The starting design was a 63-residue minibinder that laid two helices against the CheW-like domain of the chemotaxis protein CheA from Listeria innocua serovar 6a.

Target sequence: IIQSMLVATSERRYAVPLANVAEAITINPADIQHVHGKDLINYRETIIEVLDLGECFHETPLTDTDELLLLVVKNAKRTFGLIIKDIIGQREIVLKTLGGFFSESQIAFSGATILGDGRVVLILNLETF

Starting design: PLRDFRLEERDGRYRLVDSRGRSIPLSREDVEELRRFARENGLSRDDYQHILAAIGVFALRKQ

A model of the two together, with the target as the first chain:
């Protein structure tokens, strides 16, 4: 059982372990700087990379908004931001792993859970980002 | 959609192949675990395809 933040992208929902979440903030897309193929923003006097979470999985990028919701997250190496459509809520989830090699070594998620409506939600492994 | 992946089997070996022909090898054990997970949890075809796509997209990004 882990505490997670359930978030929405343009096309699906994902679970982000709460231990990785620093905060959620609103940003202006105009504040994103495009440098050397990376998207960067000034966050609390530091520069962090931002990624569109859905786009990491080839979903349609979020567009047509004057404001973006940014989930500021940390892993062992850095702080970075995930652009998301919405925060659904905080949930306790039972982690259902997809096997040892899948869950530990080379993929963007550590497992999956099934919501009360029967939908499958992938649980992100932010260490691989 | 551009995120289509299909699971191919050849000589007992599995590969997850995208629309451009790029591929990620998967072990038989991993494929069997995914199928067991899908069966035990009643996953729709769409849910199953999403898991395959997520595995494939992220693995190809790390190459």
């Amino acid at each position: 059982i882990i505490q997670s933040m359930l978030v929405a992208t343009s096309e699906r929902r994902y679970a982000v372990p709460l231990a990785n979440v620093a905060e959620a903030i609103t940003i202006n897309p105009a504040d994103i700087q495009h440098v050397h193929g990376k998207d960067l923003i000034n966050y609390r006097e530091t520069i962090i990379e931002v990624l569109d979470l859905g786009e990491c999985f080839h979903e349609t990028p979020l567009t047509d908004t004057d404001e973006l919701l940014l989930l500021v997250v940390k892993n062992a190496k850095r702080t970075f931001g995930l652009i998301i459509k919405d925060i659904i809520g905080q949930r306790e989830i039972v982690l259902k792993t997809l096997g040892g090699f899948f869950s530990e070594s080379q993929i963007a998620f550590s497992g999956a859970t099934i919501l009360g409506d029967g939908r499958v939600v992938l649980i992100l492994n932010l260490e691989t980002f | 959609p551009l995120r289509d992946f299909r699971l191919e089997e050849r000589d007992g070996r599995y590969r997850l192949v995208d629309s451009r022909g790029r591929s990620i090898p998967l072990s038989r054990e991993d494929v069997e675990e995914l199928r067991r997970f899908a069966r035990e949890n009643g996953l729709s075809r769409d849910d199953y395809q999403h898991i395959l796509a997520a595995i494939g997209v992220f693995a190809l990004r790390k190459q």

All structures and effects were computed rather than measured, with each outcome drawn from a comparison of predicted interfaces.

On binder helix 1, D30, E33 and F37 lay along the target loop running from K96 to F102. On helix 2, D46 and H50 met target R12, while A54, I55 and F58 covered a hydrophobic patch formed by target F57, I107, F109 and F129.

In trial 1, H50Y and F58W together made for a better predicted binder. Y50 hydrogen-bonded to target Y14, whereas the histidine had bonded to R12, and it added contact with target V120. W58 left target F57 but stayed against I107, A108 and F129, reached C56 and T128, and bonded to the Q106 backbone. The larger rings probably filled these sites more fully, although their contributions could not be separated. Both mutations were carried forward.

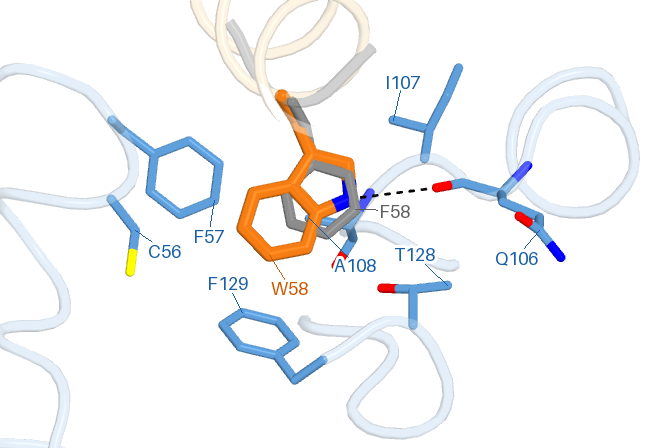
F58W is shown with target residues including C56, Q106, I107 and F129, with the old side chain gray, the new one orange and the target's residues blue. Here and below, any dashes link polar atoms that lie close in one sampled model; the text counts only contacts that most of the models share.

With D30Q in place in trial 2, the target was predicted to be engaged slightly better than by the running best. The aspartate had rested against target F101; glutamine touched both F101 and F102 and hydrogen-bonded to the F101 backbone. Its longer reach and its ability to donate a hydrogen bond may have suited this loop. Q30 was kept.

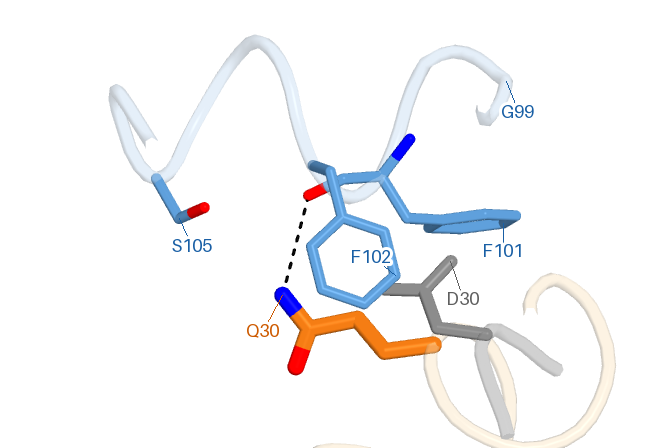
D30Q is shown with target G99, F101, F102 and S105.

For the Y50A variant in trial 3, the modelled interface bound worse. Tyrosine had lain against target R12, V120 and L122, whereas alanine only grazed R12. The site appeared to need a large side chain to span these residues, and Y50 stayed.

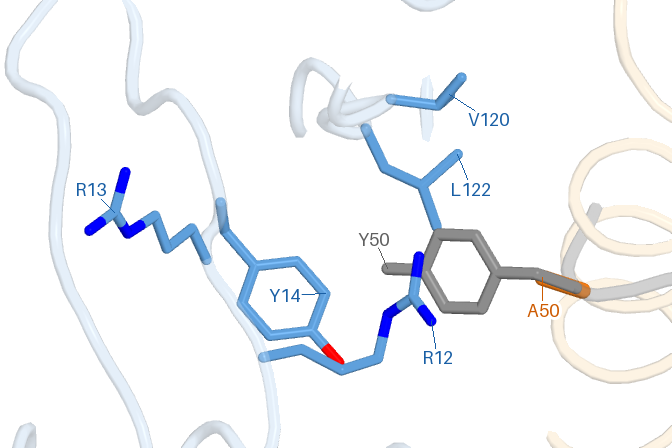
Y50A is shown with target R12, Y14, V120 and L122.

In trial 4, N41Q and D47H were together about neutral with respect to predicted affinity. Q41 stayed against target K96 but lost the hydrogen bond to it. H47 kept the contact with target V120 and added I114 and a bond to the G118 backbone, while binder Q30 lost its hold on target F101. Gains and losses may have cancelled, and neither mutation was adopted.

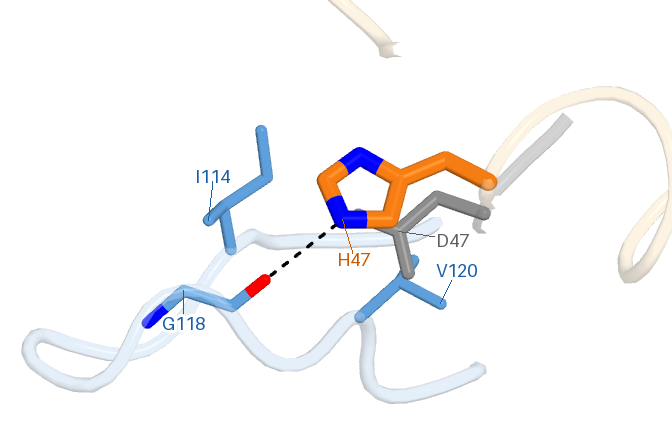
D47H is shown with target I114, G118 and V120.

In trial 5, the variant with E29D and L34M seemed, by prediction, to bind slightly more strongly than the running best. D29 touched target F101, and M34 touched target L98 and F102, just as their predecessors had. The contacts therefore did not explain the small gain. Both mutations were carried forward.

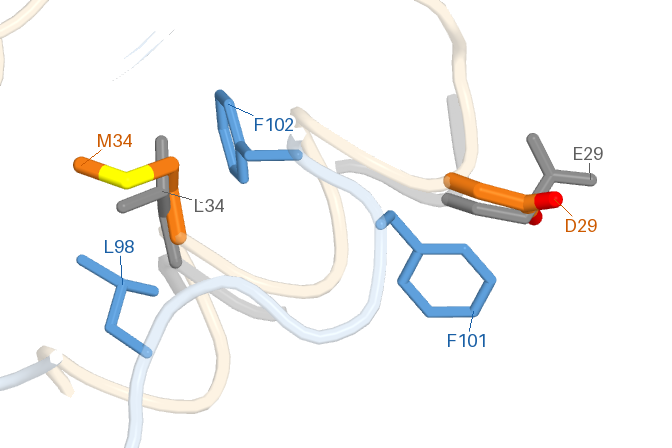
L34M and E29D are shown with target L98, F101 and F102.

In trial 6, D29V made for a worse predicted binder. Unlike aspartate, which had touched target F101, valine found no lasting contact, and the neighbouring binder Q30 lost its bond to the F101 backbone. A branched, nonpolar residue may have disturbed the seating of helix 1 on this loop. D29 was retained.

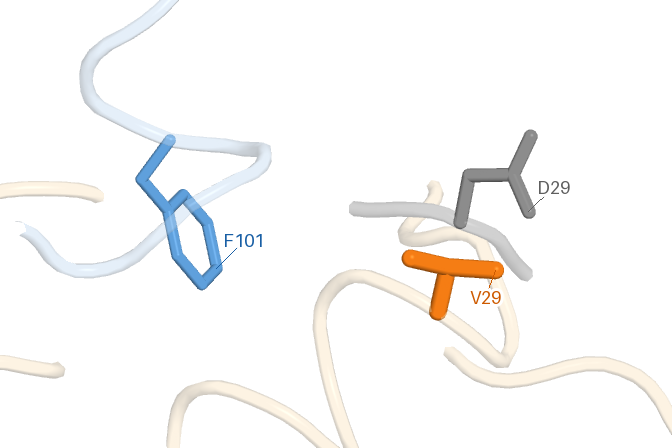
D29V is shown with target F101.

With L2P in place in trial 7, the modelled design engaged the target better than the running best did. Leucine had made no consistent contact, and proline only brushed target H58. Elsewhere, binder L43 gained contact with target V120, and binder D47 formed a salt bridge with target R12. The benefit was plausibly indirect, perhaps through stiffening of the binder's N-terminal loop. P2 joined the running best.

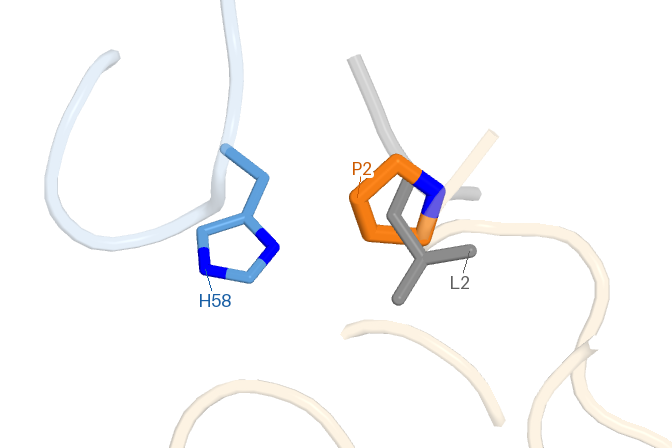
L2P is shown with target H58.

For the variant with D47Q and Y50F in trial 8, predicted binding was far worse. Q47 bonded to the backbone of target G118 but gave up the salt bridges to R12 and R119. F50 still lay against target R12 and L122 but lacked the hydroxyl that had bonded to Y14. Binder E33 also lost its bonds to the target backbone from G99 to F101. These polar losses probably mattered, although neither mutation could be blamed alone. Both were discarded.

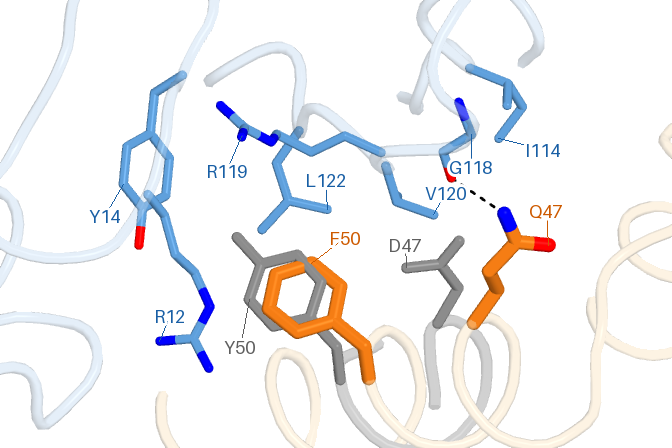
Y50F and D47Q are shown with target residues including R12, Y14, G118 and R119.

In trial 9, P2Q and D29M together reduced predicted affinity. Q2 bonded to the backbone of target F57, and M29 touched target F101 as aspartate had, while binder W58 lost a bond to the backbone of target E104. The local contacts offered little explanation; losing either the rigid proline or the acidic side chain may have been responsible. The running best was unchanged.

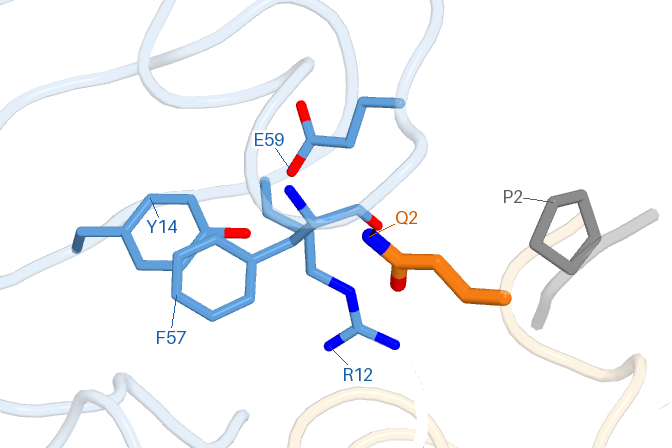
P2Q is shown with target R12, Y14, F57 and E59, with the old binder laid onto the new pose.

In trial 10, the variant with D47W and A54M was predicted to bind far less strongly than the running best. It could not be placed reliably on the target, so its contacts were unknown. D47 had paired with target R12 and R119, and A54 had sat against target F57. Lost charge pairing, crowding by the larger side chains, or both may have unseated helix 2. Neither mutation was kept.

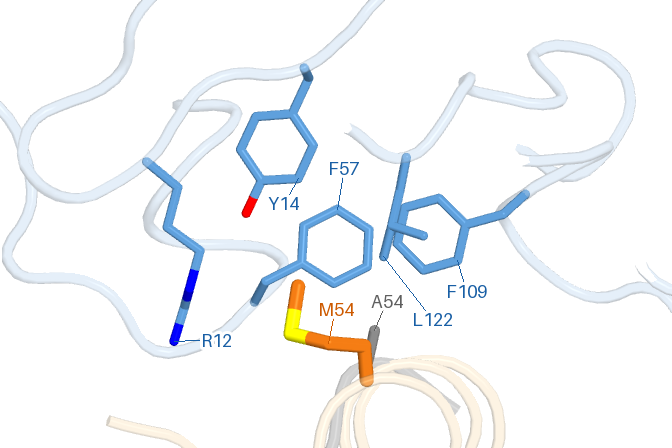
A54M is shown with target R12, Y14, F57, F109 and L122.

In trial 11, L26K and M34F made for an essentially unchanged binder in the prediction. L26 had only skimmed target F102, whereas K26 lay against F101 and bonded to its backbone. Binder position 34 traded target F102 for L98 and F101. Meanwhile, binder Q30 lost its own bond to target F101, suggesting that the grip on this loop was rearranged without being improved. The pair was not adopted.

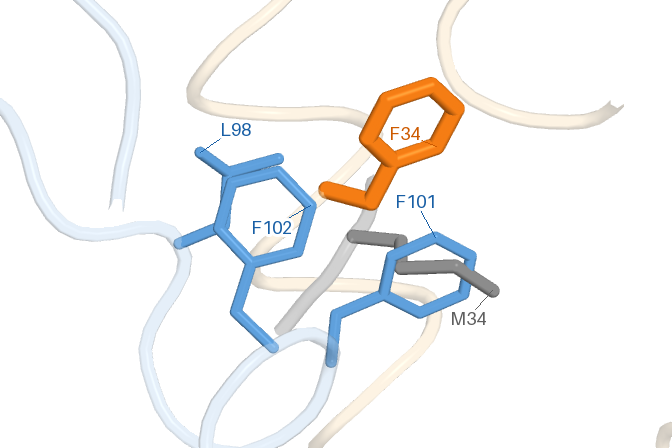
M34F is shown with target L98, F101 and F102.

With Q30I in place in trial 12, computed engagement of the target was worse than with the running best. Glutamine had touched target F101 and F102 and bonded to Q106 and the F101 backbone. Isoleucine, whose side chain cannot form hydrogen bonds, met target G99 and I107 instead. Together with trial 2, this pointed to a preference for a long, neutral, polar side chain. Q30 stayed.

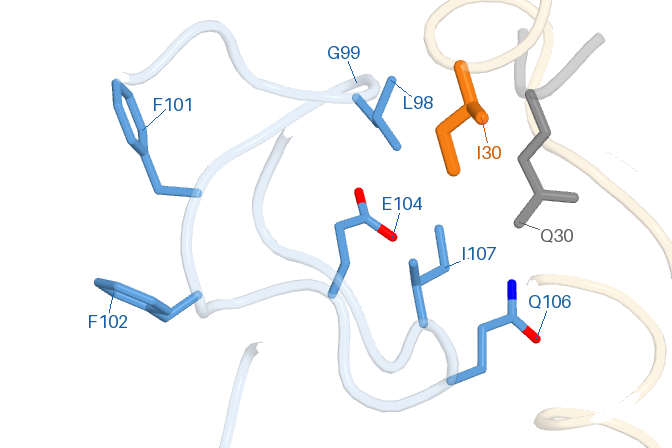
Q30I is shown with target residues including G99, F101, F102, Q106 and I107.

For the variant with Q30F and W58T in trial 13, the modelled interface bound far worse, and the binder shifted on the target. F30 touched target F101 without glutamine's hydrogen bonds. T58 contacted target F57, I107 and A108 but lost tryptophan's reach to Q106, T128, F129 and the E104 backbone. Weakening both helices at once may have caused the shift, and both mutations were dropped.

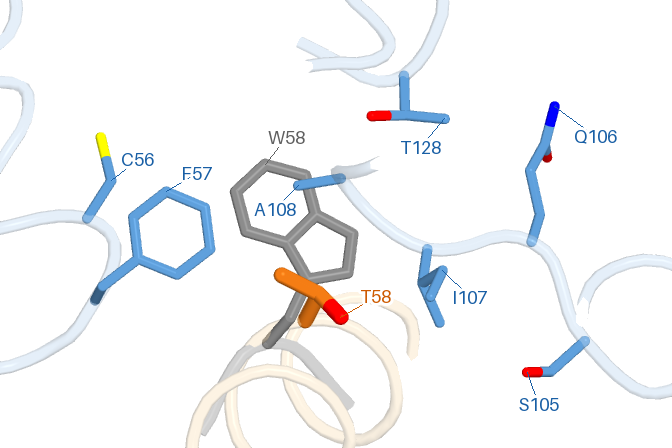
W58T is shown with target residues including F57, Q106, I107, A108 and T128.

In trial 14, V57A was about neutral with respect to predicted affinity. Alanine touched target F57 and H58 as valine had, suggesting that the extra methyl groups added little. The running best kept V57.

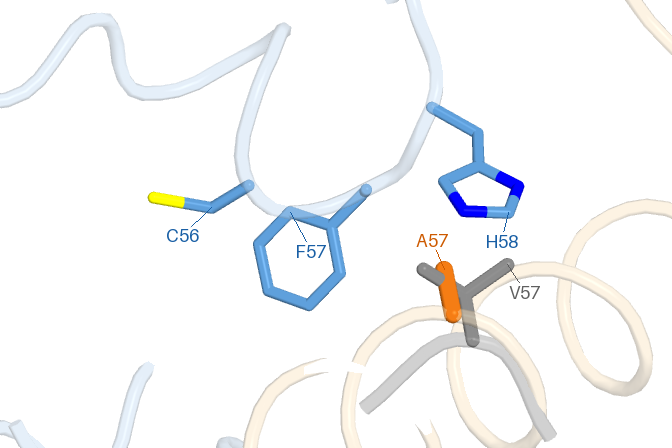
V57A is shown with target C56, F57 and H58.

In trial 15, the variant with P25Y and L26M was predicted to bind far less strongly than the running best. Proline had brushed target Q106, whereas tyrosine found no stable partner; M26 rested more fully on target F102 than leucine had. Binder Q30 lost its bonds to target F101 and Q106. Altering this binder strand may have displaced the adjoining start of helix 1, although the direct contacts did not account for so large a loss. Neither mutation was kept.

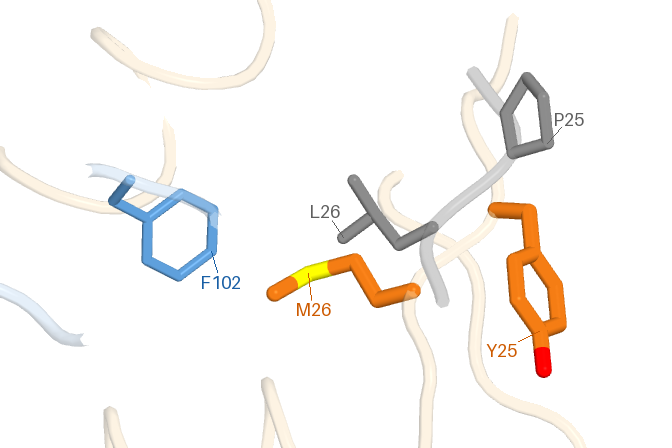
L26M and P25Y are shown with target F102.

The best design overall came from trial 7 and carried L2P, E29D, D30Q, L34M, H50Y and F58W. It was predicted to bind far better than the starting design, with moderate confidence in the modelled interface.

Final design: PPRDFRLEERDGRYRLVDSRGRSIPLSRDQVEEMRRFARENGLSRDDYQYILAAIGVWALRKQ

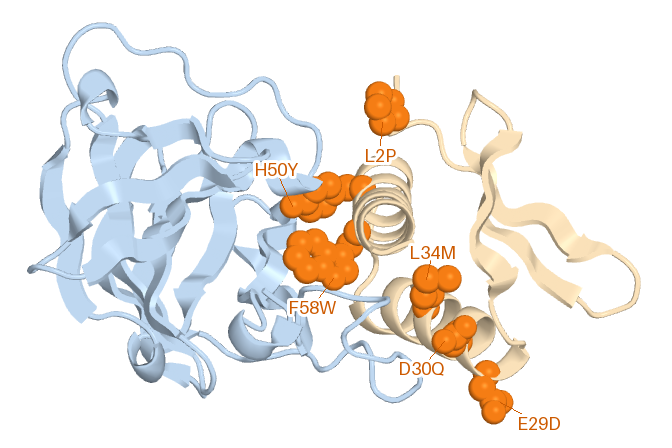
The final complex is shown with the target pale blue, the binder pale orange and the side chains that differ from the start as orange spheres.

Overall, the predictions favored a binder that combined hydrophobic coverage with well-placed polar groups. On helix 2, this meant tryptophan at 58 over target I107, A108 and F129, tyrosine at 50 against target R12, Y14 and L122, and aspartate at 47 near target R12 and R119, although histidine there was tolerated alongside N41Q in an earlier design. On helix 1, they favored glutamine at 30 bonding to the target loop around F101, and probably an acidic residue at 29. Proline at binder position 2 helped despite minimal contact. Binder E33, F37 and I55 also carried the interface but were never varied, while positions 34, 41 and 57 tolerated the changes tried.

The predictions disfavored alanine at binder position 50 and nonpolar residues at 29 or 30. The largest losses came from paired mutations, so they argued only jointly against removing the charge at 47 along with the hydroxyl at 50, enlarging 47 and 54, shrinking 58 while making 30 aromatic, and replacing P25 and L26 with tyrosine and methionine.